# Fitting a minibinder to an AIG2-like protein

The starting design is a 63-residue minibinder that lays two helices against a gamma-glutamylcyclotransferase AIG2-like domain-containing protein from Methylacidiphilum. All structures and binding effects here are computed estimates that only experiments could confirm.

Target: MLYFAYGSNMDWNLMRRKCPSTRFFCRALLDRYKLVVARQSSLWKCGVFGVIPEEKSQVWGVIYEISPFELGKLDVSEEYDPLNPTPSCQRKECLVYKEGDNNYPLTVFSYFPEVSPNPPPLSIEYINKVISGAHYWHLPKNYIASLNRLLPQCPPPSREQKG

Starting binder: MLSPAERSEVLAEIAILRDLLARLEQTPADPEKKRRMRKQYAAYLRGLEREARENGLGEEIAQ

On binder helix 1, Glu13, Ile16 and Leu17 gather around target Val76, while Leu20, Arg23 and Leu24 meet target Leu83. From helix 2, binder Gln40 and Tyr44 hydrogen bond to the backbone of the target helix running from Pro68 to Ser77. Salt bridges flank these contacts.

Each candidate makes changes to the binder and is compared with the incumbent, the best design so far.

## Across the two helices

Q: Binder Tyr41 grazes target Gly72 and Pro82, while binder Leu48 makes no lasting contact. Would Y41T with L48Q hurt the binder's grip?

A: Yes, it is predicted to weaken binding. Neither new residue engages the target. Both changes on helix 2 trade hydrophobic bulk for polarity, which may loosen the binder's own packing.

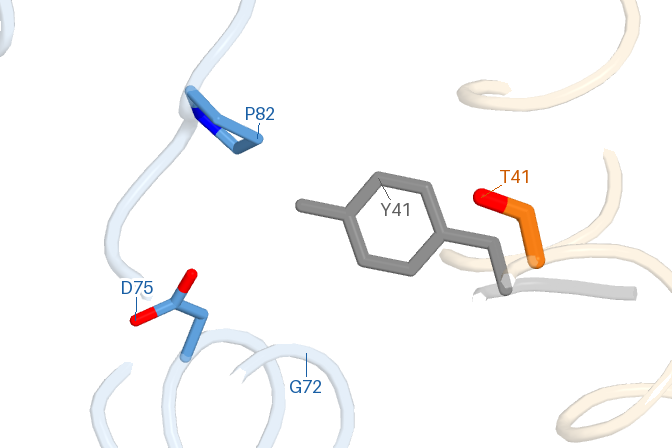
Y41T near target Gly72, Asp75 and Pro82, with the old side chain gray, the new one orange and target residues blue. Throughout, dashed lines are the polar contacts of just the one model drawn; only those that persist from model to model count as bonds in the text.

Q: Binder Leu24 rests against target Leu83, and binder Glu51 forms a salt bridge with target Arg17. Does the binder attach better after L24G and E51Y?

A: No, it is expected to attach less well. Both contacts become marginal, probably because glycine has no side chain to offer and tyrosine no negative charge. A new hydrogen bond from binder Tyr41 to target Asp75 does not compensate.

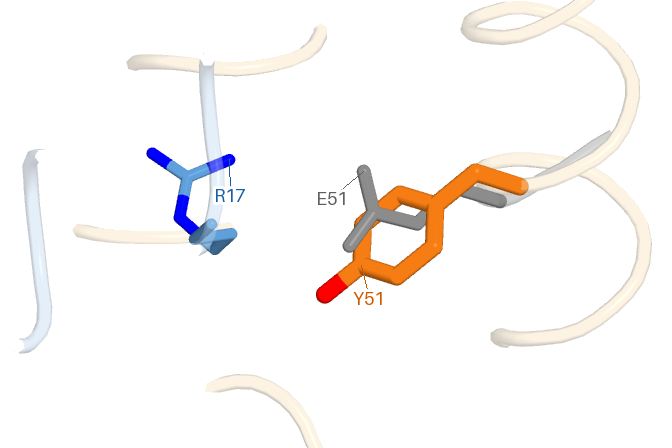
E51Y beside target Arg17.

Q: Binder Ala5 touches target Lys162, while binder Arg23 pairs with target Asp81 and leans on Leu83. Weaker or stronger: the binder with A5G and R23E?

A: Far weaker in the prediction, with no reliable placement on the target. Glu23 would put a negative charge beside the target's aspartate, and glycine may fray the start of helix 1.

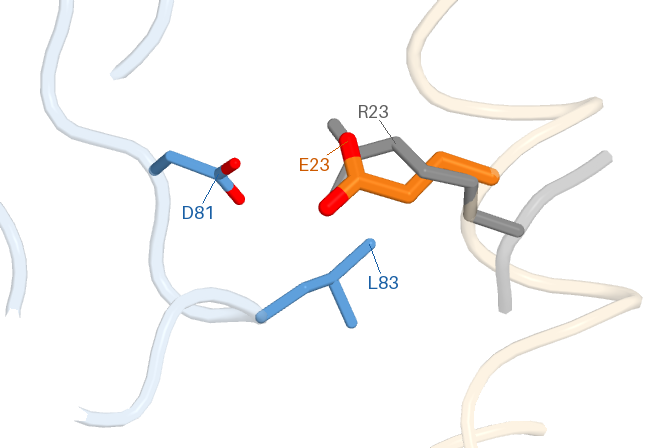
R23E with target Asp81 and Leu83.

Q: Binder Glu13 lies against target Val76, and binder Arg23 holds target Asp81 and Leu83. If we make E13K and R23Q, do we lose affinity?

A: Yes, predicted affinity falls. Lys13 reaches target Leu43, Val76 and Ser77, but neutral Gln23 only skims the arginine's partners. Binder Glu9 also loses target Lys18, and binder Ile16 leaves target Val76. The missing bridge to Asp81 is a plausible cause, though the changes are not separated.

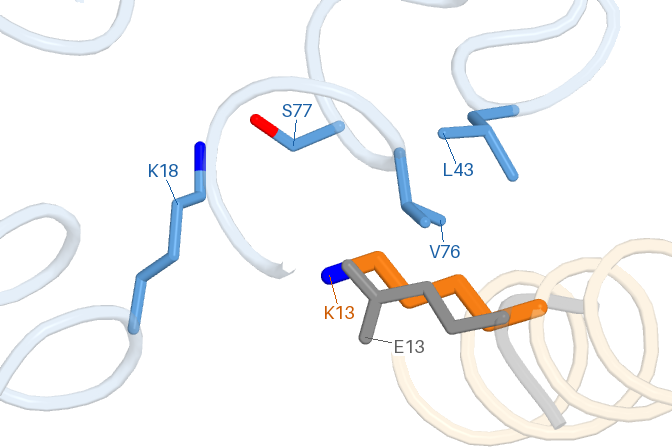
E13K among target Lys18, Leu43, Val76 and Ser77.

## Binder Tyr44 and the face of helix 1

Q: Binder Glu6 brushes target Arg17. Binder Tyr44 hydrogen bonds to the backbone of target Phe69 and covers Gly72 and Lys73. Would E6M with Y44R hurt the grip?

A: Yes, modelled binding weakens. Met6 settles against target Arg17, but Arg44 keeps only the Lys73 contact. A flexible, charged chain probably covers this stretch of helix less well than a flat ring.

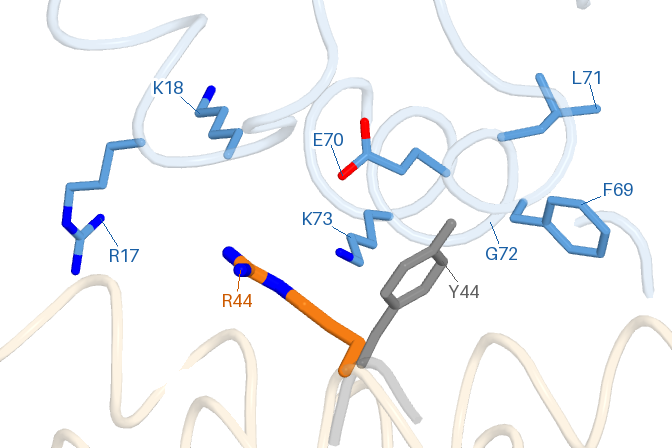
Y44R with target Arg17, Lys18 and the stretch from Phe69 to Lys73.

Q: Binder Leu20 touches target Leu83, and binder Tyr44 spans target Phe69, Gly72 and Lys73. Is attachment better after L20W and Y44K?

A: No, it is predicted to be poorer. Trp20 trades Leu83 for target Asp75, Val76, Tyr80, Asp81 and Pro82. Lys44 stays by target Lys73 and hydrogen bonds to the backbone of target Lys18. Broader contact need not mean a better fit, and the loss of the tyrosine ring may outweigh anything tryptophan adds.

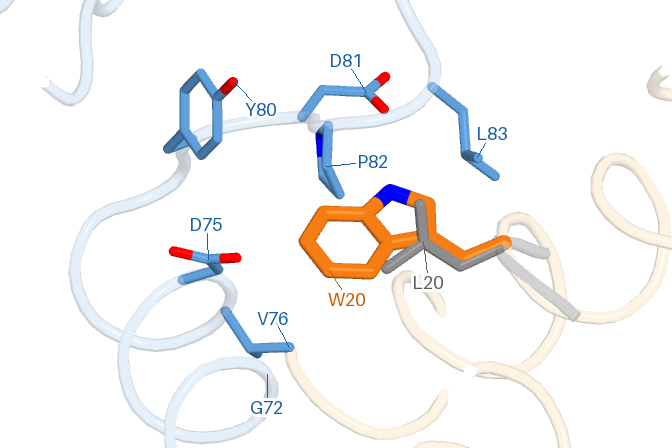
L20W among target Gly72, Asp75, Val76 and Tyr80 through Leu83.

Q: Binder Glu9 forms salt bridges with target Arg17, Lys18 and Lys162, and binder Leu20 sits against target Leu83. Weaker or stronger with E9D and L20D?

A: Much weaker by computation, and no trustworthy bound arrangement emerges. Asp9 keeps its charge but has less reach. Asp20 brings charge to a hydrophobic contact near target Asp81, which seems the harsher change.

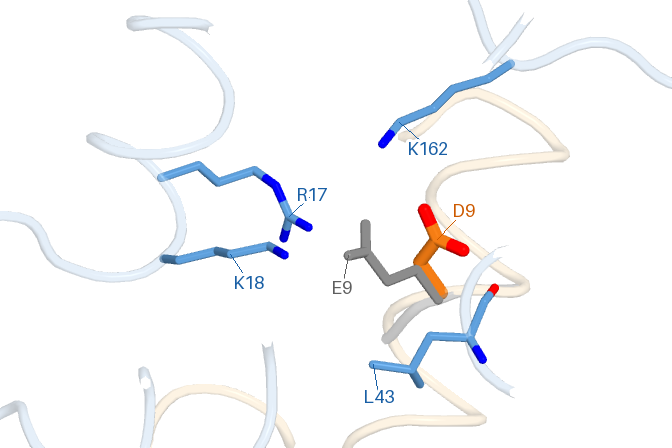
E9D laid onto the earlier design's pose, with target Arg17, Lys18, Leu43 and Lys162.

Q: Binder Arg23 and Leu24 both contact target Leu83, and the arginine also pairs with target Asp81. If we make R23L and L24I, do we lose affinity?

A: Yes, predicted affinity falls sharply, and the binder's position becomes uncertain. Leucine cannot form the salt bridge, and isoleucine branches close to the backbone, where it may fit the helix poorly. Hydrophobicity alone appears insufficient here.

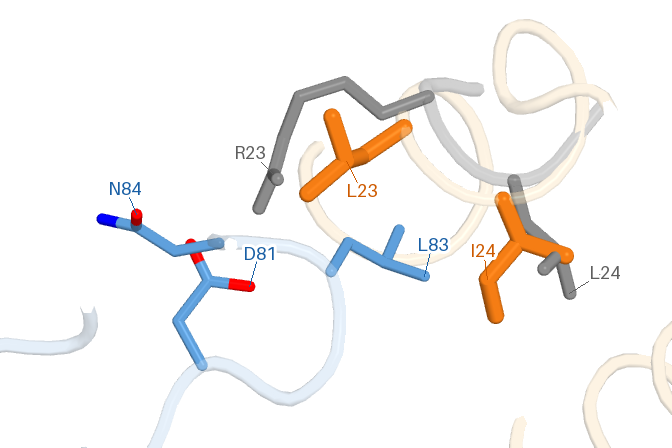
R23L and L24I laid onto the earlier design's pose, beside target Asp81, Leu83 and Asn84.

## Along helix 2 and around the rim

Q: Binder Ala5 meets target Lys162. Binder Gln40 touches target Phe69 and hydrogen bonds to the backbone of Pro68 and Gly72. Would A5M with Q40K hurt the grip?

A: No, binding is expected to hold steady. Lys40 lets go of the target, while Met5 finds target Trp44 and Glu125. Binder Glu6 gains a bridge to target Arg17, binder Leu20 picks up target Pro82, and binder Ile16 loses target Val76. Gains and losses may cancel, and the incumbent stays.

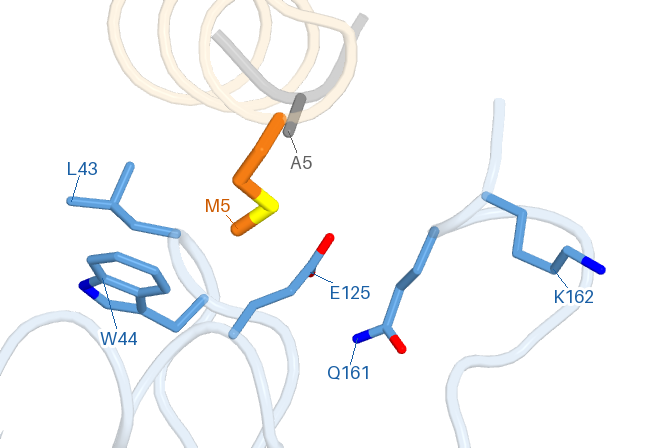
A5M with target Leu43, Trp44, Glu125, Gln161 and Lys162.

Q: Binder Tyr44 lies along target Phe69, Gly72 and Lys73, and binder Glu51 pairs with target Arg17. Does the binder attach better after Y44D and E51D?

A: No, modelled attachment is weaker. Asp44 retains only target Lys73, and Asp51 hardly reaches target Arg17, although binder Ala5 gains contacts with target Trp44 and Glu125. Both aspartates seem too short. With arginine and lysine also appearing in weaker candidates, position 44 probably values the ring over either charge.

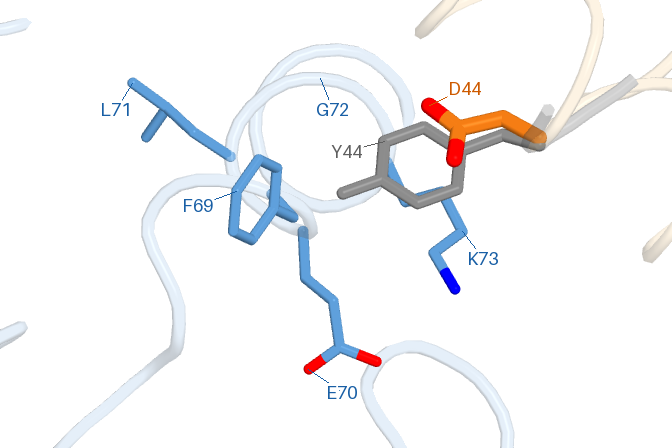
Y44D beside target Phe69 through Lys73.

Q: Binder Ala29, in the connecting loop, and Gly47, on helix 2, have no persistent target contact. Weaker or stronger with A29K and G47E?

A: Stronger, according to the prediction, and this candidate becomes the incumbent. Glu47 forms a salt bridge with target Lys73, and Lys29 lightly touches target Leu83. The bridge is an appealing explanation, and replacing glycine may also steady the helix, but neither change is tested alone.

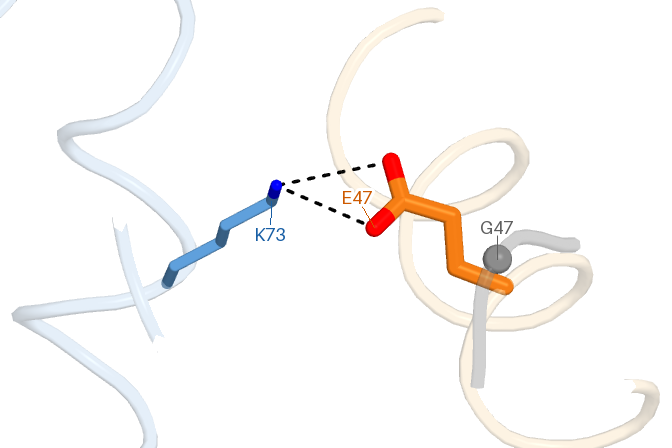
G47E with target Lys73.

Q: In this incumbent, binder Ala5 just grazes target Glu125, and binder Lys39 stays clear of the target. If we make A5S and K39A, do we lose affinity?

A: No, computed affinity is kept, and so is the incumbent. Neither new residue holds a contact, suggesting that little rests on these side chains.

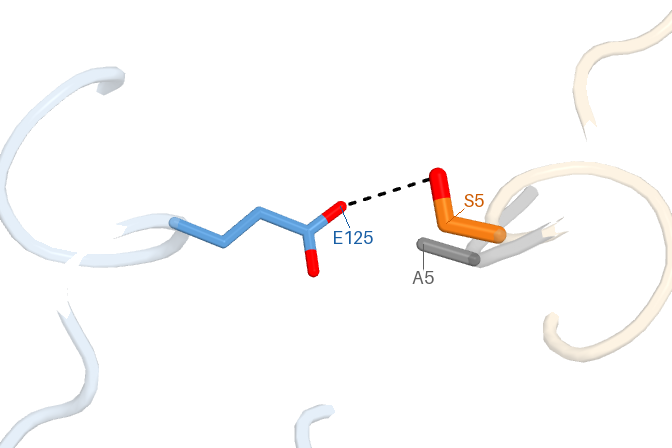
A5S near target Glu125.

## The middle of the interface and the binder's N-terminus

Q: Binder Glu13 now touches target Leu43 and Val76, and binder Tyr41 rests on target Gly72. Would E13K with Y41W hurt the grip?

A: No, it is predicted to improve it, and both changes join the incumbent. Lys13 keeps the same partners, Trp41 lies against target Pro82 and Leu83, and binder Ile16 loses target Leu43. The larger ring plausibly fills out the hydrophobic patch. E13K also appears in a weaker candidate, alongside R23Q, so its own contribution is unclear.

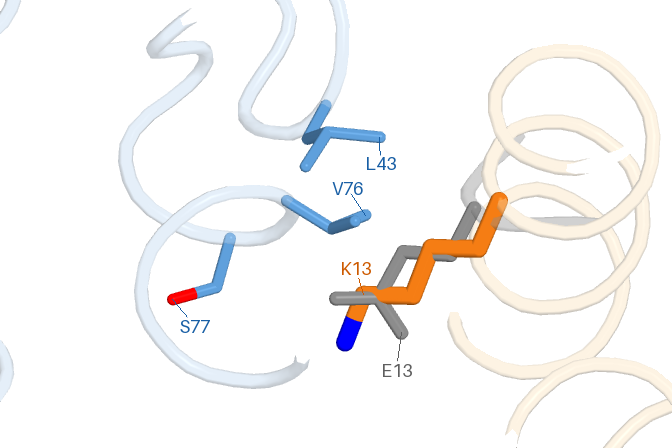
E13K with target Leu43, Val76 and Ser77.

Q: Binder Ser3, ahead of helix 1, brushes target Gly163, and binder Met37 on helix 2 touches target Pro82. Is attachment better after S3T and M37Y?

A: No, it is modelled about as before, so the incumbent stands. Thr3 makes no lasting contact, Tyr37 keeps target Pro82, and binder Ser8 gains a hydrogen bond to target Lys45. The proline seems to accept either a chain or a ring.

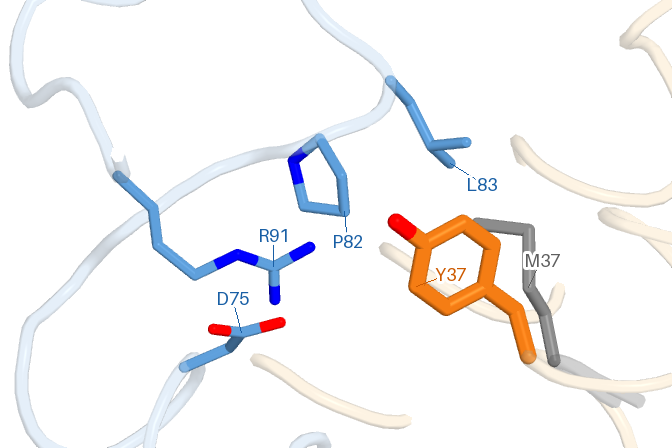
M37Y with target Asp75, Pro82, Leu83 and Arg91.

Q: Binder Ser3 skims target Gly163, and binder Ala5 is back against target Lys162. Weaker or stronger with S3T and A5S?

A: Neither, in the prediction, and the incumbent remains. Both contacts fade, while binder Ser8 bonds to target Lys45 and binder Thr27 meets target Leu83. The target's tail may be too mobile for such light contacts to matter.

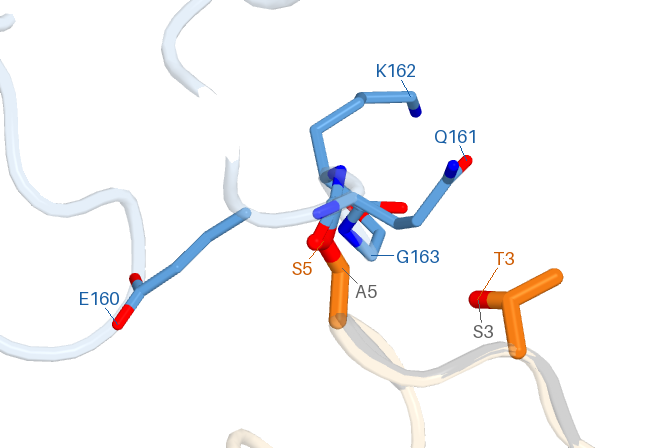
A5S and S3T beside target Glu160 through Gly163.

Q: Binder Ser3 sits loosely by target Gly163, and binder Ala42 on helix 2 has no regular partner on the target. If we make S3T and A42T, do we lose affinity?

A: No, expected affinity is about the same, and the incumbent is unchanged. Neither threonine engages the target, consistent with both positions lying outside the main interface.

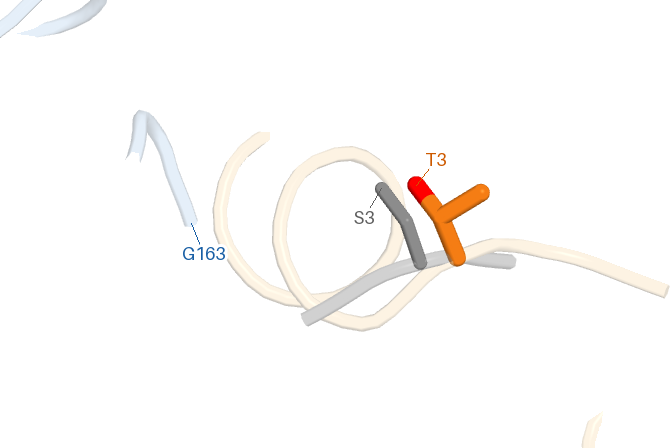
S3T near target Gly163.

## What this target wants

The best design carries E13K, A29K, Y41W and G47E, and its predicted binding is far better than that of the start, with a confidently modelled interface.

Final binder: MLSPAERSEVLAKIAILRDLLARLEQTPKDPEKKRRMRKQWAAYLRELEREARENGLGEEIAQ

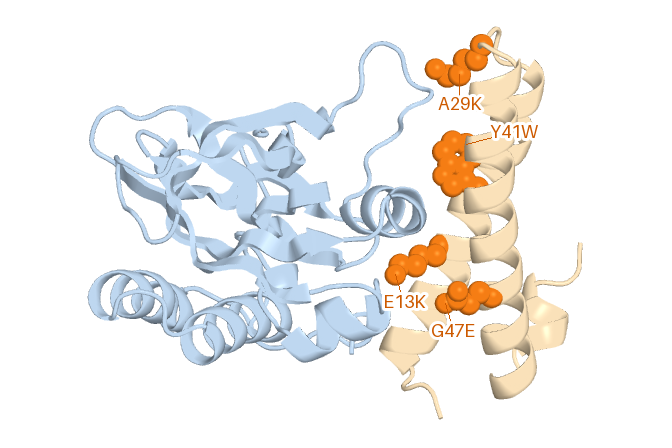
The whole final complex, with the target pale blue, the binder pale orange and side chains that differ from the start as orange spheres.

The predictions favor hydrophobic cover for two target patches. Binder Lys13, Ile16, Leu17 and Tyr44 surround target Val76. Binder Leu20, Leu24 and Trp41 meet target Leu83, joined by Lys29, while Trp41 and Met37 cover target Pro82. Leucines at 20 and 24 and large rings at 41 and 44 are the preferred choices, and position 37 accepts methionine or tyrosine.

Around these patches, the predictions favor long, complementary charges: binder Arg23 for target Asp81, binder Glu47 for target Lys73 and binder Glu9 for target Lys162. Binder Gln40 supplies hydrogen bonds to the target's backbone, though one candidate does about as well without them. Binder positions 3, 39 and 42 tolerate the small side chains tried, and position 5 tolerates serine or methionine.

Because changes come in pairs, individual blame remains an inference. Still, the predictions argue against replacing binder Arg23, putting a charge at 20 or 44, swapping out Leu24, or trading the glutamates at 9 and 51 for shorter aspartates.